Side-chain replacements in a minibinder against a Thalassospira HPt domain

Our target was an HPt domain-containing protein from Thalassospira.

Target sequence: MTLLNDAQKADLKSKLKKLQDDYAKSIPEKLTEISTSWEQYVNRQDDASIHHLINCTHKLAGTAKTYGFAEIGTLASNAEDELIALHEQTPSDREISASSQAIERLVKYR

Starting minibinder: SPAEEYPEILVELIQMLKVLRVEIQEEEEQSESRKKQVKEVIEIAKQFLEEVKESGLTEEELLAKPVQELEEIIEDMEEEIED

Folding the sequences together gives this model.
Amino acid sequence: MTLLNDAQKADLKSKLKKLQDDYAKSIPEKLTEISTSWEQYVNRQDDASIHHLINCTHKLAGTAKTYGFAEIGTLASNAEDELIALHEQTPSDREISASSQAIERLVKYR
Amino acid sequence: SPAEEYPEILVELIQMLKVLRVEIQEEEEQSESRKKQVKEVIEIAKQFLEEVKESGLTEEELLAKPVQELEEIIEDMEEEIED
Repeated sequence: MTLLNDAQKADLKSKLKKLQDDYAKSIPEKLTEISTSWEQYVNRQDDASIHHLINCTHKLAGTAKTYGFAEIGTLASNAEDELIALHEQTPSDREISASSQAIERLVKYR
Repeated sequence: SPAEEYPEILVELIQMLKVLRVEIQEEEEQSESRKKQVKEVIEIAKQFLEEVKESGLTEEELLAKPVQELEEIIEDMEEEIED
């Protein structure tokens, strides 16, 4: 019988753990990028800033869930949803406030 | 027993390949080291799938979905690294 042996299973788990740990170490840098981009959007309200924000939160939501960081992935998904709504409508104080709150929850998660 | 281990091994292989897929998609350039790692995990996954299929258990409720999921991600990953 030639199933995956114990050494192969341990090696797979170790490699996965290393990838997850490296990803976790990269999270603060990703959150800083989002925070910085939000400050740019508040100052400029330009398409480039909002598109970058949506892309960053979208990628963070998907990748965090994949690597096993479900809570931050959910926060990123919520921020993405608010940013999409903000982009698709004429910006209002209410929509900007909703996006700001979602981003703050994401960036300050700890 | 091998049949008791199958669901856990399938889940672990799926998770590993999903993470590696993200690594490839986020890199603007794929290194030969990353490509080699992906190919190694795919080969292990294919060998394991053959063993599960030979066991006659692939239609069991606990195995059908993860077997299909592993097959799909293997196919997707092979297309991504063969360009």

Every structure and outcome here was predicted by a model, and experiments might show different effects on binding.

1. Aspartate in place of the binder's Lys36, on helix 2, came out far behind the starting design in the prediction. The lysine had made no lasting contact with the target, yet with this charge reversal the model could no longer place the binder reliably. The contacts did not explain the loss, though aspartate's poor fit in helices may have contributed.

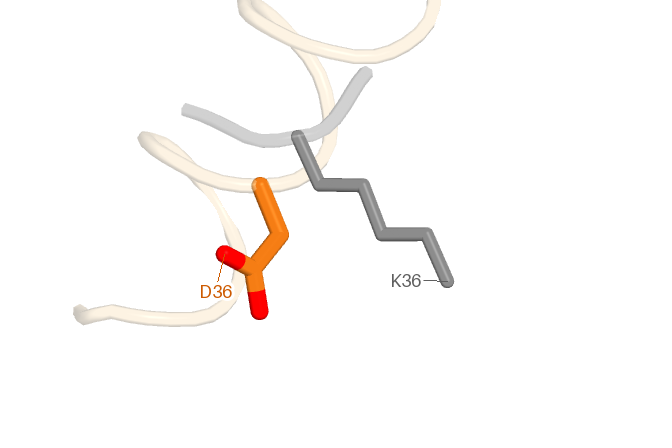
Aspartate in place of binder Lys36, with the old side chain in gray, the new in orange, and no target residue (blue in the close-ups) near enough to be drawn. The close-ups each come from a single predicted structure, whose polar contacts are dashed; the discussion ignores those that don't recur across predictions.

2. Arginine in place of Ile44, also on helix 2, was predicted to destabilize the complex severely. The isoleucine had only grazed the target's Leu4, and the variant had no dependable binding geometry. A long, charged side chain may have been unwelcome in a hydrophobic spot.

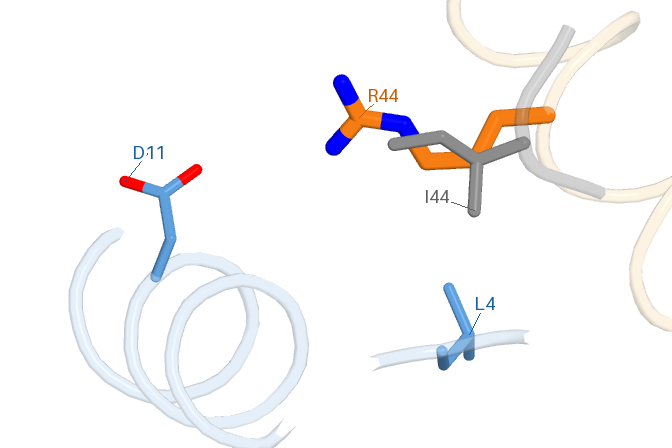
Arginine in place of binder Ile44, with target Leu4 and Asp11.

3. With glutamine in place of Pro2, at the start of helix 1, the design was far inferior by the score. The proline had no steady partner on the target, so no lost contact accounted for the binder's placement becoming uncertain. The starting design remained the current lead.

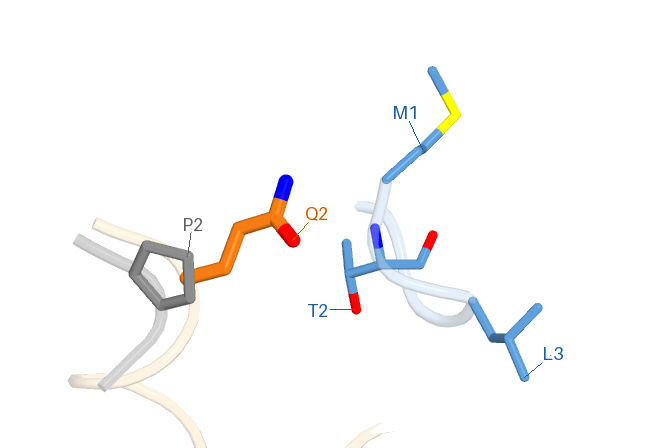
Glutamine in place of binder Pro2, with target Met1, Thr2 and Leu3.

4. Methionine in place of Glu5, on helix 1, came out far behind in the prediction. The glutamate had brushed the target's Lys9, and without it the model found no convincing arrangement of the pair. Losing a negative charge near that lysine could have mattered, although the contact had been faint.

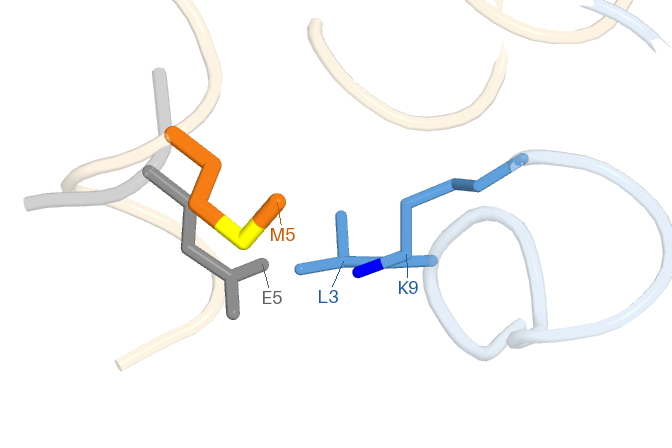
Methionine in place of binder Glu5, with target Leu3 and Lys9.

5. Tyrosine in place of Val19, on helix 1, was inferior by the score. The valine had rested against the target's Leu19 and Tyr67, whereas the new ring kept only Tyr67. The binder's Val22 also lost its contact with Tyr67, which suggested that the larger side chain had disturbed the fit of a neighbor.

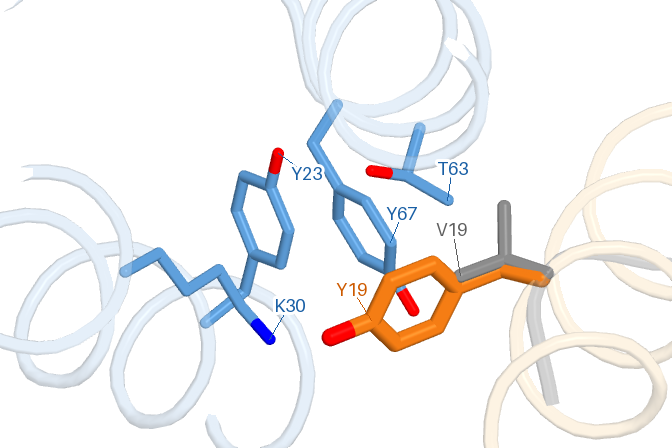
Tyrosine in place of binder Val19, with the old binder laid onto the new pose and target Tyr23, Lys30, Thr63 and Tyr67 drawn.

6. Tyrosine in place of Glu23, a turn further along helix 1, was predicted to destabilize the complex greatly. The glutamate had formed a hydrogen bond with the target's Tyr67, and the variant could not be positioned with confidence. A carboxylate is a good acceptor for a tyrosine hydroxyl, and a bulky ring probably could not take over that role.

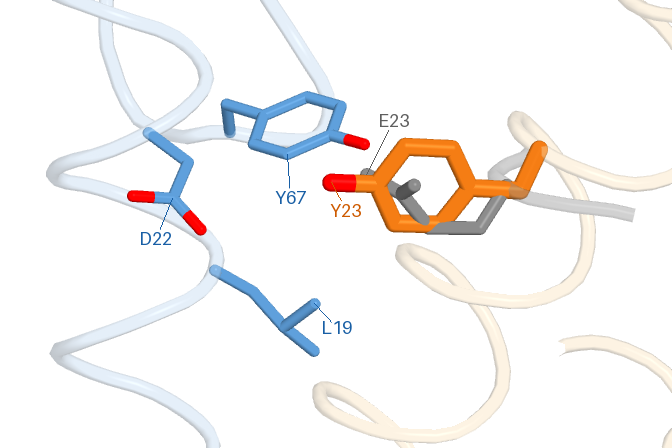
Tyrosine in place of binder Glu23, with target Leu19, Asp22 and Tyr67.

7. Leucine in place of Ile44 came out far behind in the prediction. The light touch on the target's Leu4 gave way to an unresolved binding mode, as it had with arginine. Since leucine matches isoleucine in size and hydrophobicity, charge could not explain both results. Perhaps isoleucine's particular shape mattered, or the starting interface was simply easy to upset.

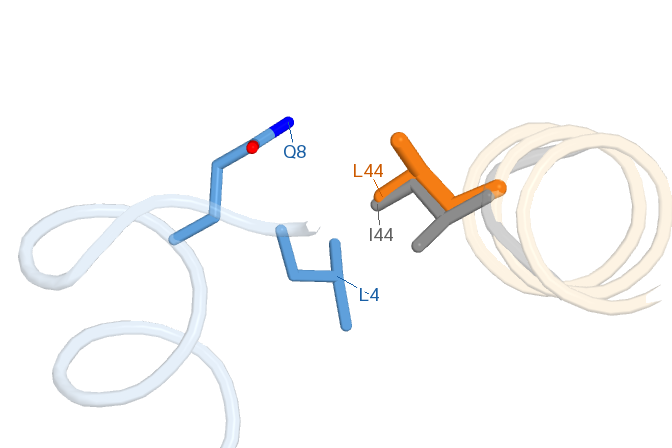
Leucine in place of binder Ile44, with the variant laid onto the earlier design's pose and target Leu4 and Gln8 drawn.

8. The variant with methionine in place of Leu20, on helix 1, was far inferior by the score. The leucine had lain against the target's Leu19, and with methionine no trustworthy complex emerged. A branched side chain may have supported that contact better than a flexible, linear one.

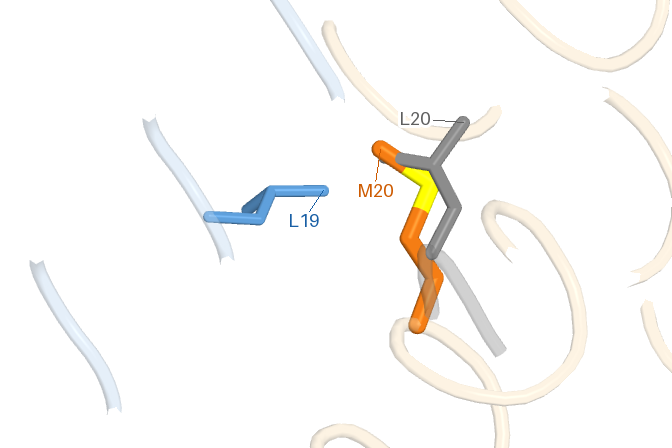
Methionine in place of binder Leu20, with target Leu19.

9. Methionine in place of Glu12, on helix 1, came out far ahead in the prediction and became the current lead. The glutamate had leaned on the target's Lys13 and formed a salt bridge with it. Methionine gave up the bridge but stayed against Lys13 and reached the target's Leu12, while the binder's Val19 gained a contact with Thr66. Covering a leucine and the hydrocarbon stem of a lysine was apparently worth more than the charge pair, which water would have weakened.

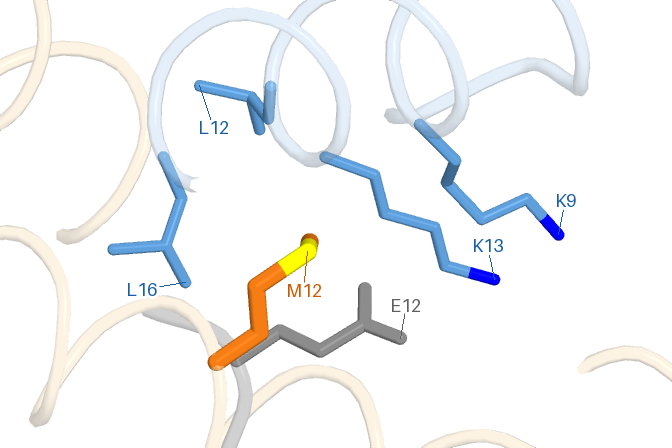
Methionine in place of binder Glu12, with target Lys9, Leu12, Lys13 and Leu16.

10. On this Met12 background, leucine in place of Val19 was predicted to destabilize the complex. It kept valine's contacts with the target's Thr66 and Tyr67 but lost Leu19, and the binder's Val22 again parted from Tyr67. Elsewhere, the binder's Glu26 met the target's Lys59, and its Glu5 came close to the like-charged Asp6. As with tyrosine, extra bulk seemed to have shifted the helix.

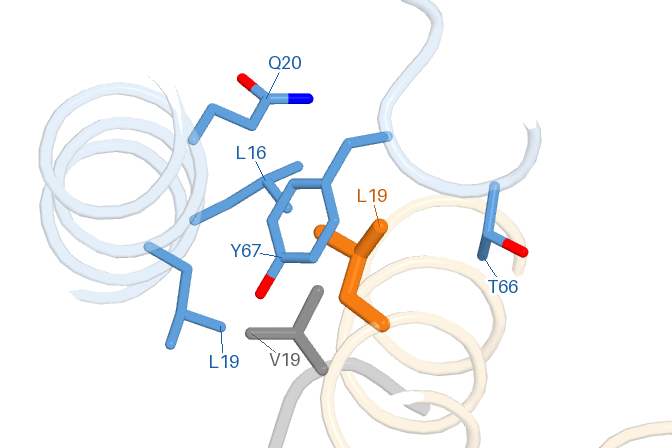
Leucine in place of binder Val19, with target Leu16, Leu19, Gln20, Thr66 and Tyr67.

11. With leucine in place of Glu51, on helix 2, the design was far inferior by the score. In the current lead, the glutamate hydrogen-bonded to the target's Thr2 and lay against Thr2 and Leu3. Leucine, whose side chain cannot form hydrogen bonds, touched only Met1. The replacement probably removed a polar anchor for the target's N-terminal loop.

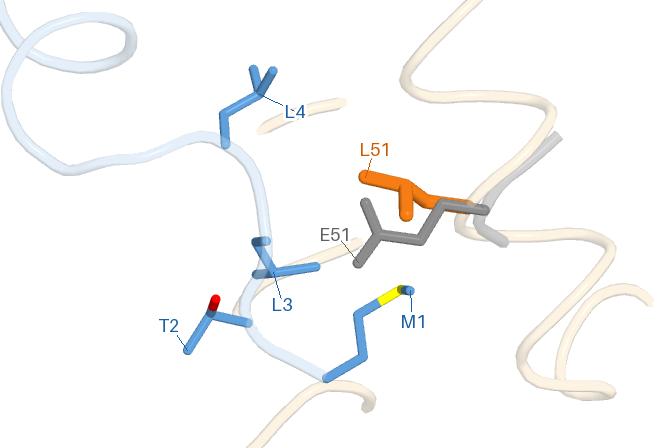
Leucine in place of binder Glu51, with target Met1, Thr2, Leu3 and Leu4.

12. Asparagine in place of Ala64, on helix 3, came out about level in the prediction. Neither side chain engaged the target consistently, so the added polar group presumably had little to offer the interface. The current lead kept its alanine.

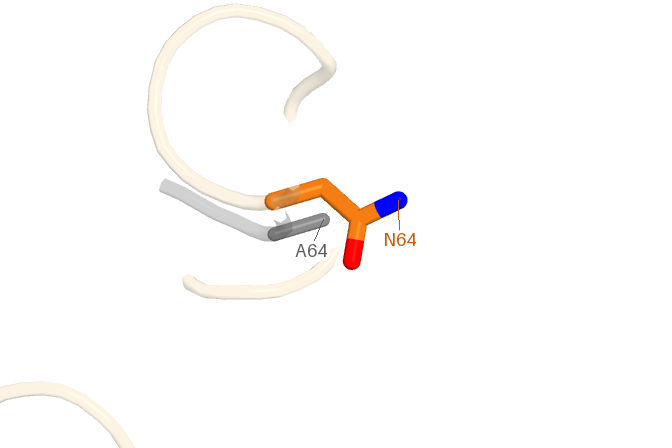
Asparagine in place of binder Ala64, with no target residue near enough to be drawn.

13. Leucine in place of Met16, on helix 1, was predicted to stabilize the complex, and it joined Met12 in the current lead. The methionine had touched the target's Lys15 and Leu16. Leucine kept Leu16 and traded Lys15 for Leu12, the residue already contacted by the binder's Met12. A compact, branched side chain between two target leucines plausibly made a better hydrophobic fit.

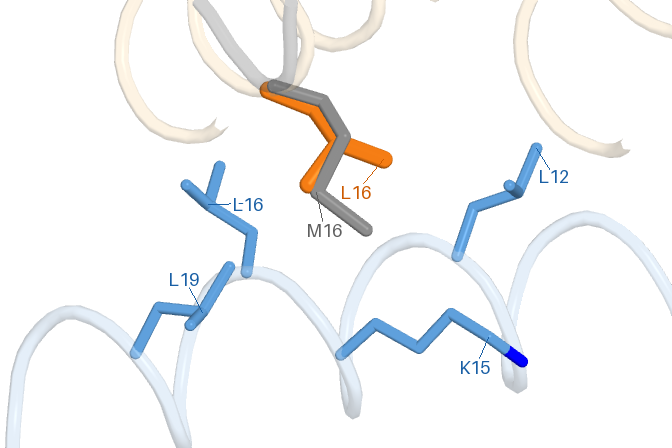
Leucine in place of binder Met16, with target Leu12, Lys15, Leu16 and Leu19.

14. Tyrosine in place of Glu26, late in helix 1, came out behind in the prediction. The glutamate had only skimmed the target's Thr63, while the ring settled against both Thr63 and Lys59. However, the binder's Val19 lost the target's Thr66, its Glu23 lost Leu19, and its Glu51 no longer lay against Leu3. The gain at the edge appeared to have cost the fit elsewhere.

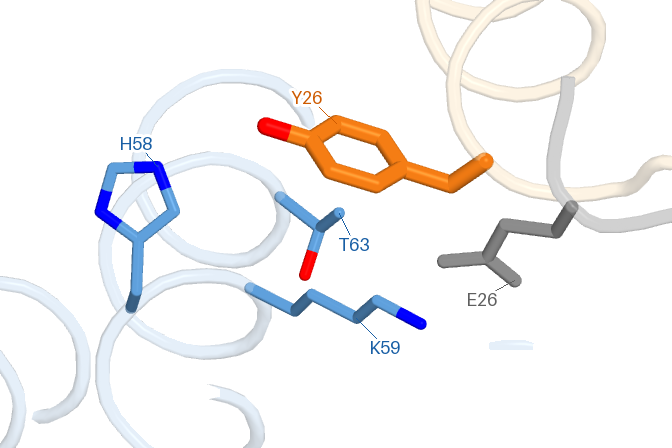
Tyrosine in place of binder Glu26, with target His58, Lys59 and Thr63.

15. Isoleucine in place of Val67, on helix 3, was about equal by the score. Neither residue had a persistent contact with the target, and one extra carbon away from the interface would be expected to matter little. It was not carried forward.

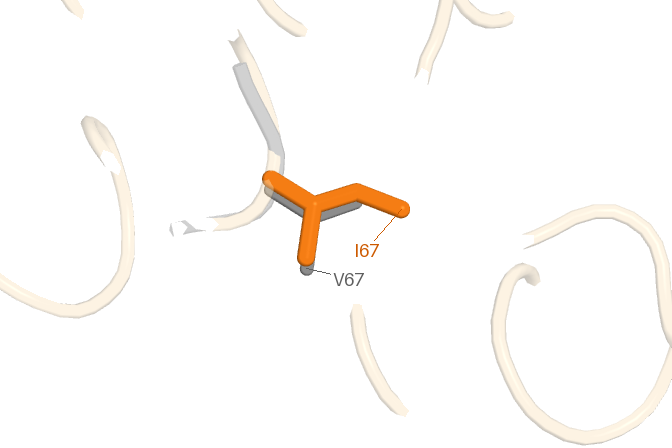
Isoleucine in place of binder Val67, with no target residue near enough to be drawn.

16. Histidine in place of Val41, on helix 2, was predicted to destabilize the complex. The valine had just reached the target's Leu12, whereas histidine lay against Lys15. Meanwhile the binder's Leu16 lost the target's Leu12, and packing of binder Glu23 on Leu19 and binder Glu51 on Leu3 disappeared. A larger, polar ring beside the hydrophobic patch may have nudged the partners out of register.

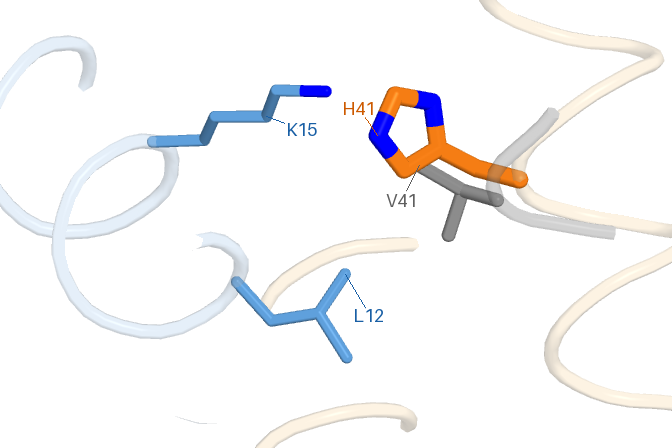
Histidine in place of binder Val41, with target Leu12 and Lys15.

17. Glutamate in place of Gln37, on helix 2, was predicted to leave the stability of the complex about unchanged. A glancing contact with the target's Lys15 became a salt bridge, and the binder's Leu16 also reached that lysine. The attraction may have been offset by the cost of stripping water from both charges. The current lead retained glutamine.

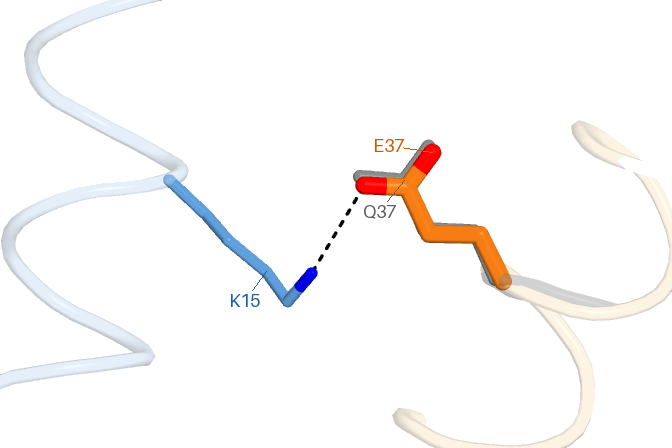
Glutamate in place of binder Gln37, with target Lys15.

18. Methionine in place of Val19 was inferior by the score. In the current lead, the valine touched the target's Leu16, Leu19, Thr66 and Tyr67. Methionine exchanged Thr66 for Gln20 and added a backbone hydrogen bond to Tyr67. Elsewhere, binder Met12, Leu13 and Leu16 gained the target's Leu16, Leu12 and Lys15, respectively, but binder Leu16 and Ile44 both lost Leu12, and Glu51 stopped packing against Leu3. Like tyrosine and leucine, methionine was larger than valine and seemed to rearrange the surrounding fit.

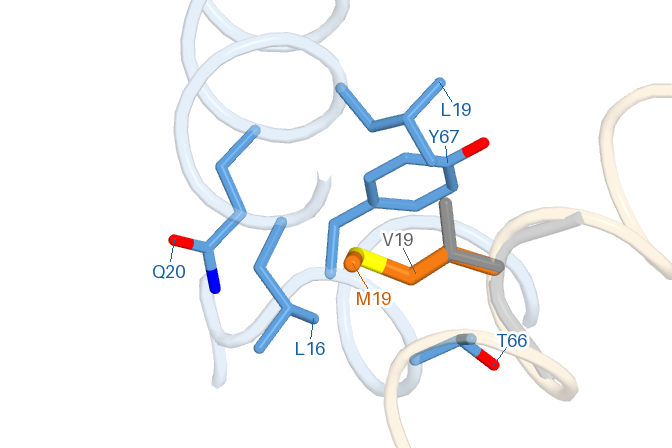
Methionine in place of binder Val19, with target Leu16, Leu19, Gln20, Thr66 and Tyr67.

19. Tyrosine in place of Phe48, on helix 2, came out roughly even in the prediction. Both rings sat against the target's Leu4, so the hydroxyl apparently added little. The binder's Glu26 gained a salt bridge with the target's Lys59, but its Glu5 approached the like-charged Asp6 and its Val22 lost Thr63. These shifts may have cancelled out, and phenylalanine stayed.

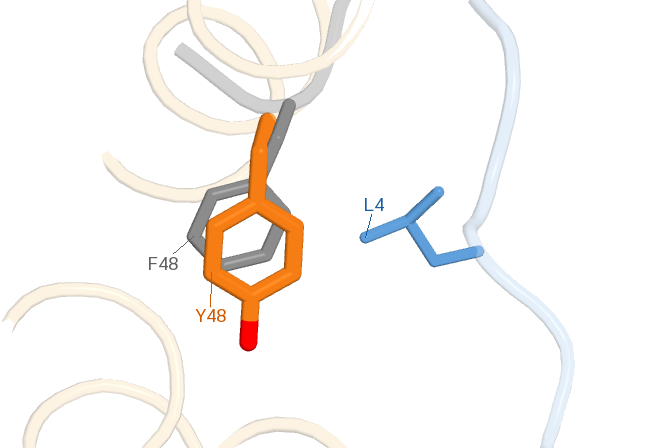
Tyrosine in place of binder Phe48, with target Leu4.

The best design overall carried methionine in place of Glu12 and leucine in place of Met16. It came out far ahead of the starting design in the prediction, and its interface was modelled with confidence.

Final minibinder: SPAEEYPEILVMLIQLLKVLRVEIQEEEEQSESRKKQVKEVIEIAKQFLEEVKESGLTEEELLAKPVQELEEIIEDMEEEIED

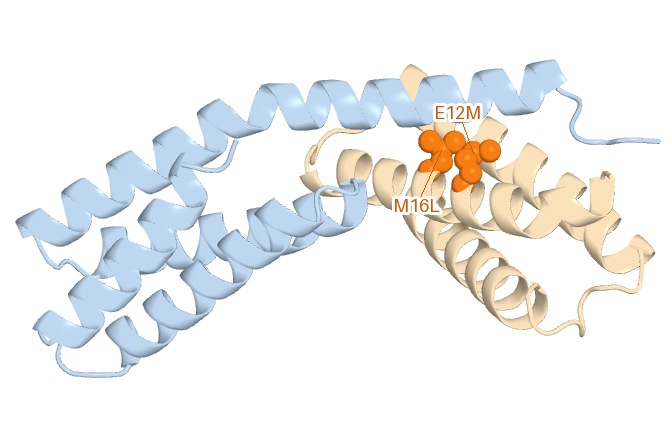
The whole final complex, with the target in pale blue, the binder in pale orange, and the side chains that differ from the start, Met12 and Leu16, as orange spheres.

Taken together, the predictions favored a hydrophobic face on helix 1, matched to the target's Leu12, Leu16, Leu19 and Tyr67. On the binder, that meant methionine at 12 against the target's Leu12 and Lys13, leucine at 16 between Leu12 and Leu16, a small valine at 19 beside Leu16, Leu19, Thr66 and Tyr67, and leucine at 20 against Leu19. From helix 2, Ile44 and an aromatic ring at 48 covered the target's Leu4, with Ile44 also reaching Leu12. The binder's Ile9, Gln15 and Val22 contributed packing too, but were never varied.

Around that face, the predictions favored keeping the binder's glutamates: Glu23 for its hydrogen bond to the target's Tyr67, Glu51 for its hydrogen bond to the backbone of Leu3, and Glu5, which formed a salt bridge with Lys9 in the final model. They argued against larger side chains at binder position 19, against tyrosine at 26 or histidine at 41, and against trading those glutamates for the hydrophobic or aromatic residues tried. They also favored retaining Pro2 and Lys36, for reasons the contacts did not reveal. A new salt bridge or a new contact at the rim brought no predicted gain by itself, and the favored replacements were those that extended hydrophobic packing onto the target's Leu12.